# A nanobody against a YqaJ recombinase domain protein

Our target is a YqaJ viral recombinase domain-containing protein from 16SrI, possibly just one domain of it. The site spans several strands and the neighbouring helices and loops.

Target sequence: MFSASLDGYNEKTNTLLEIKCPYVDENNNISSTWNGFFSHQEVPLNYGAQVQCQLYCSQAQFAYFLVYFRDTNYHLVRIYQDNNFINQMITDSKKYLELLHNAKQKLF

Starting nanobody: QVQLVESGGGLVQAGGSLRLSCGASGTISSVFNVGWYRQASGKQRELVASIIDIGVINYADSVKGRFTISRDNAKNTVYLQMNSLKPEDTAVYYCKALRIYGPRNLHYWGQGTQVTVSS

Predicted starting complex, target first:
């Protein structure tokens, strides 16, 4: 089964908050992974998948995704639940659990 | 279906100001990330400013302090106030409504409005 850790959840509004604080080096550089986010609001695929897992586990319909670096800049976007992605994620998780179960049975 | 129409572009001297307007059809402006993008000749389209339903605003570093995005929900309109314009701000400016899912997104673009800043 699927599980996720939550950075923030407001039960009164059913609002999920995910915060990323990328490392900033001494020259004020951050990983190029975030270039698409700041220039095009493209969420990196791994973090997008993480947020979908969090949305599924919390039953929230959307999350606020905050990327914060240094004291001067952040970007905040709203991410909505993707039912097609979640269904695929569930299917893949069940396949993984089935493979793990089959491997344990070979210890007989 | 969302239709977006930009207006307010034109030719302006360096140091001048322009205000762009993006009128939206339909009822979806409150549920989308709405923003302004720009594309200079020969370059990729880039985010300039965006606003979400709760009023939180993102700016590109290159325009921070000079440009202001705002929203009038009663008029279903998003504005971009551009002050202290520089020749490098010359581009076609596009209004965009975006619904982010992460692995995929829904995009609606306006037709664009030209902004030309002469030195």

Nothing here is measured: structures and outcomes alike are computational predictions. Numbering runs sequentially along each chain, not by an antibody scheme. Each trial mutates the binder, starting from the best design so far, and is ranked against that design.

## CDR1 and CDR2 at the strands

We begin with V31L+I52N. The binder's V31 makes a backbone hydrogen bond to target Y80, and I52 rests against target Y64 and L76. The ranking is about the same, so we keep the starting design. L31 now packs against Y80, while N52 only grazes target Q41 and L76; gains and losses may cancel.

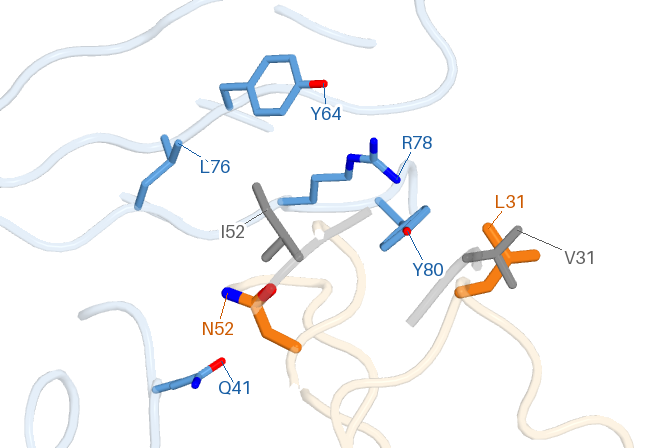
V31L+I52N near target Y64, L76 and Y80, with old side chains gray, new ones orange and target residues blue. Dashes in these pictures mark polar contacts in a single prediction; the discussion ignores those that don't recur across predictions.

## CDR3 and its neighbours

Next comes Y101H+P103S. Y101 lies against target Y80, Q81 and D82, with a backbone hydrogen bond to Q52; P103 touches target Q52 and F85. The variant ranks lower. Its placement is uncertain, but two smaller, more polar residues may cover this patch poorly.

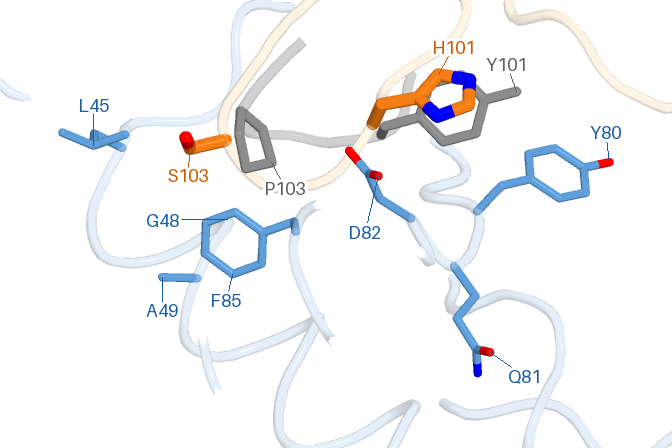
Y101H+P103S beside target Y80, Q81, D82 and F85.

Now take S50H+R99W+I100R. S50 hydrogen-bonds to target Q41, R99 touches target Y80, and I100 sits on target V77 and I79 while pairing backbones with Y80. This ranks lower, with no reliable pose. A charge among those hydrophobic residues is one possible cause.

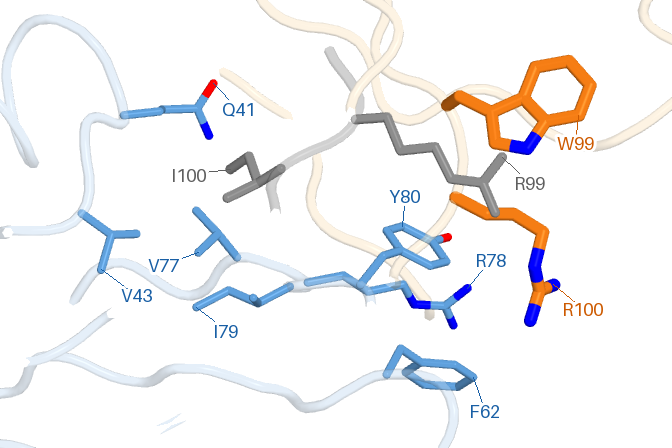
R99W+I100R, laid onto the earlier design's pose, near target V77, I79 and Y80.

L98P+Y101F+P103V changes the leucine against target Q41 and the pair covering target Y80 to D82, Q52 and F85. It ranks lower. We have no dependable contacts to read, though moving a proline could reshape the loop.

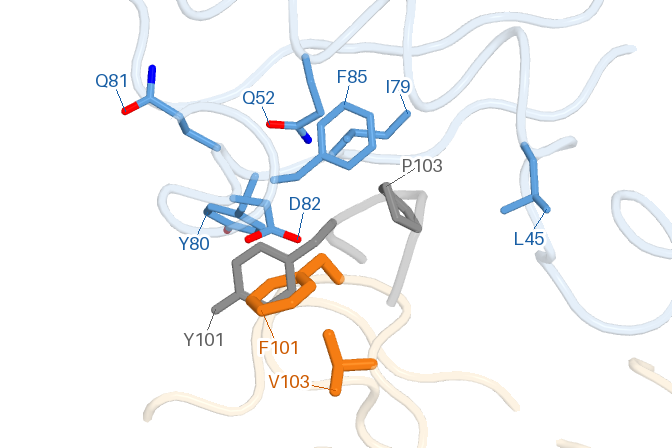
Y101F+P103V, laid onto the earlier design's pose, near target Q52, Y80 and F85.

In N58A+Y101R, we replace a CDR2 contact with target H75 and the tyrosine over target Y80 to D82. The pair ranks lower and cannot be placed confidently. Arginine might seem suited to acidic D82, but perhaps it cannot stand in for the ring.

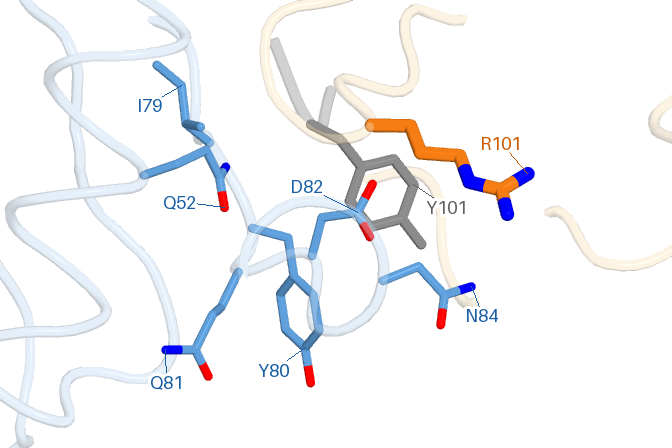
Y101R beside target Y80, Q81 and D82.

## The strand surface from Y64 to Y80

I54A+I100V shortens two isoleucines, one on target Y64 and the other on target V77 and I79. The rank hardly moves, and the starting design stays. Smaller hydrophobic residues may be tolerated, although the pose is uncertain.

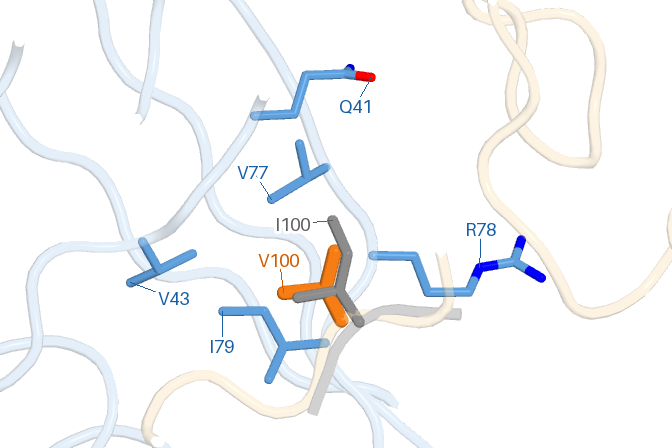
I100V among target V43, V77 and I79.

Consider I52T+R99K, where I52 touches target Y64 and L76 and R99 touches target Y80. This ranks higher, and both mutations carry forward. K99 keeps the Y80 contact, and T52 merely brushes L76. Binder I54 gains target L76 and R78, and binder D53 gains a hydrogen bond to Y80, although CDR1 loses hydrogen bonds. The smaller threonine may let CDR2 settle differently, but neither mutation is tested alone.

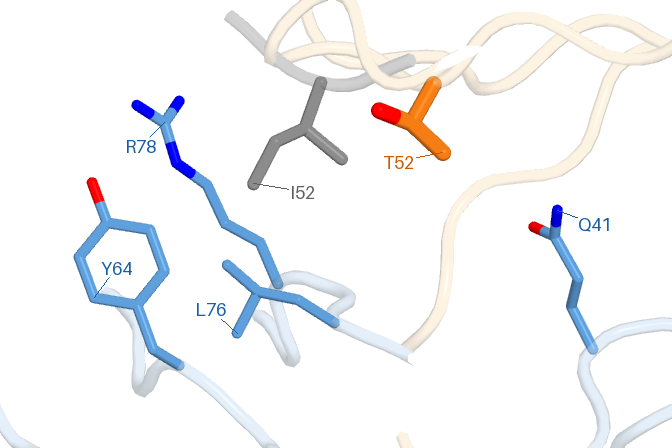
I52T beside target Y64, L76 and R78.

## The loops around target Y80

I100L+Y101D alters the residue on target V77 and I79 and its neighbour on target Y80 to D82. The result ranks lower. The geometry is unresolved, but an aspartate near D82 could be repelled, besides giving up aromatic packing.

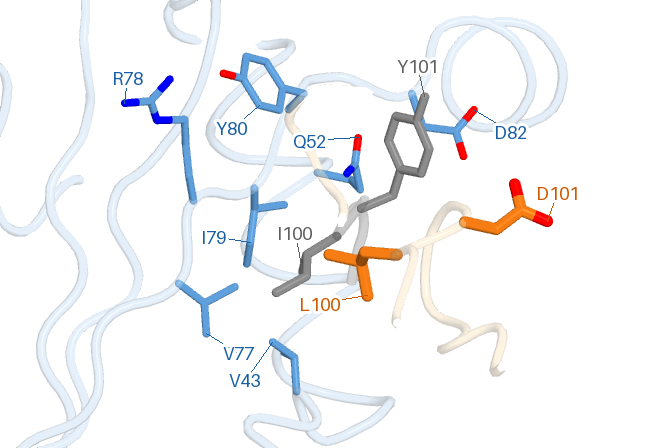
I100L+Y101D near target V77, I79, Y80 and D82.

Next is D53M+L98W+P103F. D53 forms a salt bridge with target R78 and a hydrogen bond with Y80. L98 touches target Q41, while P103 nestles among target L45, G48, Q52 and F85. The design ranks far lower, without a trustworthy pose. Lost polar contacts and crowding by large rings are both plausible causes.

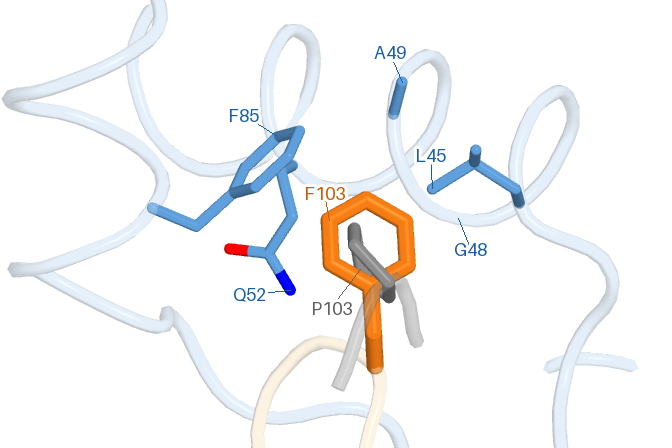
P103F among target L45, G48, Q52 and F85.

D53Y+G102N replaces that same partner of target R78 and Y80, plus a glycine that skims target V43, G48 and I79. It too ranks far lower. With no clear structure, we can only suspect the missing aspartate or strain where the glycine was.

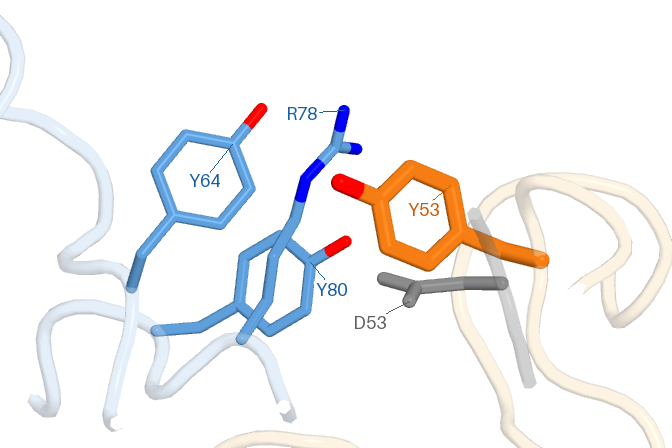
D53Y, laid onto the earlier design's pose, near target Y64, R78 and Y80.

With K99R+Y101H, we restore arginine beside target Y80 and change the ring against target Y80 to D82. The variant ranks lower, its pose unsettled. Every replacement of Y101 has accompanied a drop, suggesting that tyrosine matters, though the reversion could contribute.

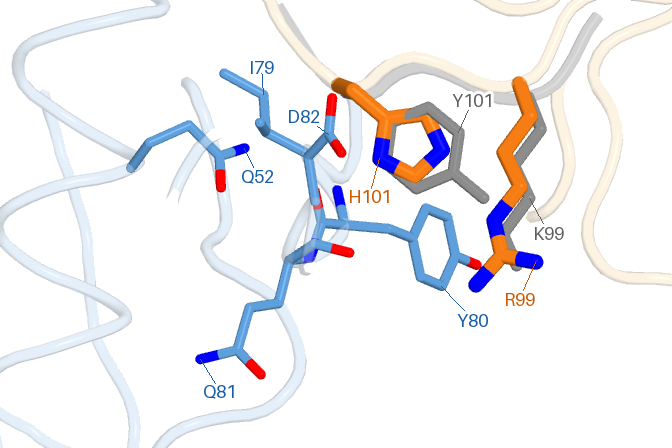
K99R+Y101H beside target Y80, Q81 and D82.

D53F+I100Q puts a hydrophobic ring at the polar contact with target R78 and Y80, and an amide at the hydrophobic contact with target V77 and I79. This ranks far lower. No firm pose emerges, but both mutations plausibly mismatch their surroundings.

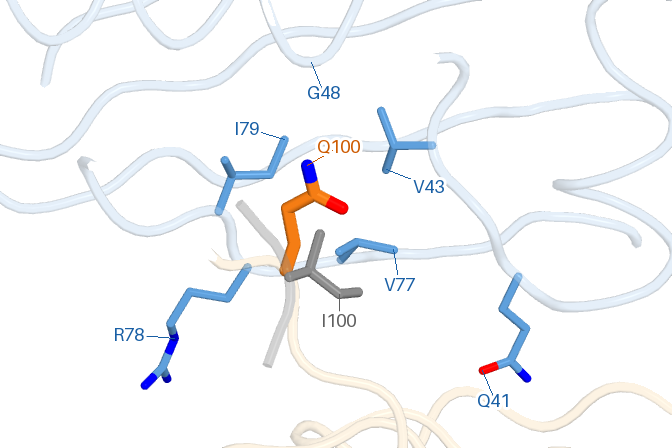
I100Q among target V43, V77 and I79.

## Around target Q41

Now S50H+L98F. At this point S50 has no stable target contact, and L98 leans on target Q41. The pair ranks far higher and becomes the best design so far. Both new rings pack against Q41, perhaps enclosing it better. Binder Y37, V56 and N58 gain contacts with target H40, L76 and H75, respectively, while D53 loses its salt bridge and I100 its contact with target I79. S50H also appeared in a lower-ranking combination, so a mutation should not be judged only by its company.

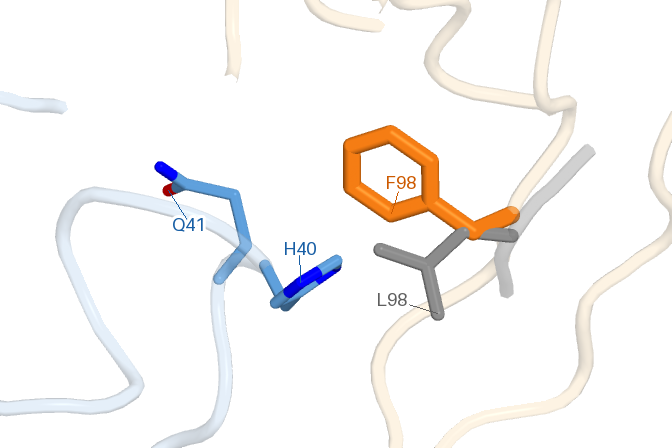
L98F beside target H40 and Q41.

In F98S+G102A+N105D, the old phenylalanine packs against target Q41, the glycine skims target V43, G48 and I79, and the asparagine hydrogen-bonds to Q41's backbone. The combination ranks lower. A102 gains packing on V43 and I79 and a backbone hydrogen bond to target Q52. However, S98 loses steady contact, D105 only grazes target Q41 and E42, and binder P103 leaves Q52. The losses around Q41 probably outweigh the gains.

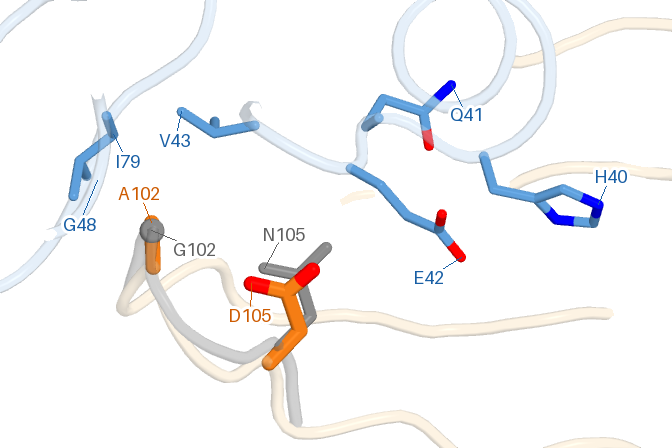
G102A+N105D near target Q41, E42, V43 and I79.

Then comes V31L+F98I+H107D. V31 scarcely reaches target Y80, F98 lies on target Q41, and H107 has no lasting contact. This ranks higher, and we keep all three. L31 packs against Y80, I98 holds Q41, binder N33 gains a hydrogen bond to Q41, and I100 regains target I79. Leucine's longer reach may help in this setting. D107 makes no steady contact either, so contacts cannot explain any role it has.

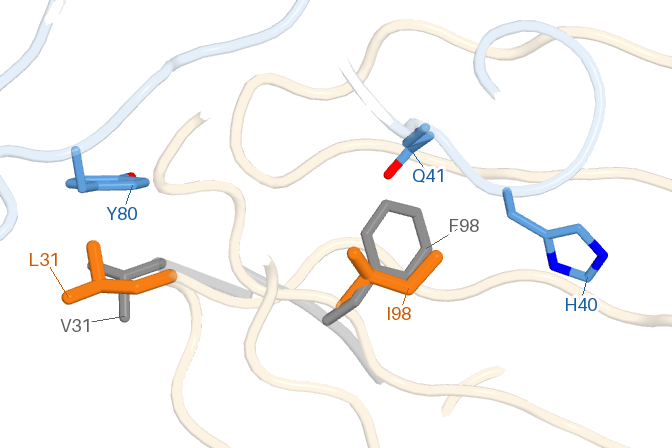
V31L+F98I near target H40, Q41 and Y80.

For N58R+I98T, the asparagine touches target H75 and hydrogen-bonds to target Y74's backbone, while the isoleucine sits on target Q41. The ranking is essentially level, so neither mutation is kept. R58 retains its predecessor's contacts and adds target F38 and N73. T98 barely reaches Q41, and binder N33 lets go of it, though H50 gains a hydrogen bond there. These changes may offset one another.

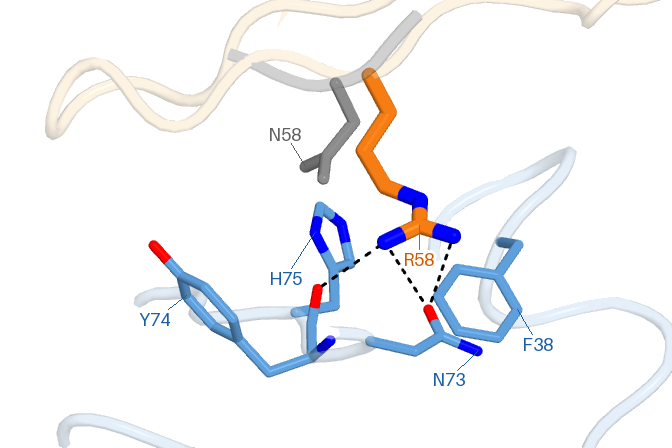
N58R beside target F38, N73, Y74 and H75.

## The whole interface

The overall best design carries V31L+S50H+I52T+L98I+R99K+H107D. It ranks far higher than the start, and its interface is predicted with confidence.

Final nanobody: QVQLVESGGGLVQAGGSLRLSCGASGTISSLFNVGWYRQASGKQRELVAHITDIGVINYADSVKGRFTISRDNAKNTVYLQMNSLKPEDTAVYYCKAIKIYGPRNLDYWGQGTQVTVSS

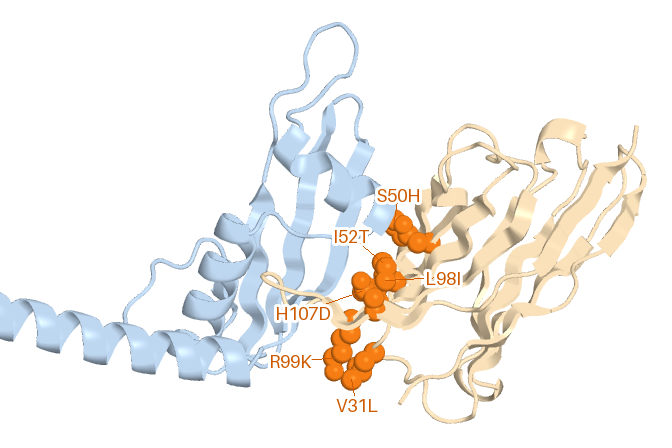
The final complex, with the target pale blue, the binder pale orange and side chains that differ from the start as orange spheres.

So what does this target want? Since the mutations came in groups, our answer is an inference. In CDR3, the predictions favor a branched hydrophobic residue at 100 against target V77 and I79, its backbone paired with Y80. They favor tyrosine at 101 over target Y80 to D82, and a compact proline at 103 against target Q52 and F85.

Around target Q41, they favor isoleucine or phenylalanine at binder position 98, accompanied by histidine at 50 and hydrogen-bonding asparagines at 33 and 105. Beside target Y80, they favor binder L31, K99 and D53, whose value apparently goes beyond its salt bridge. With threonine at 52, binder I54 and V56 cover target L76.

The changes to avoid are those found in lower-ranking predictions: large hydrophobic residues at 53, charged or polar ones at 100, proline, serine or tryptophan at 98, and replacements within binder Y101, G102 and P103.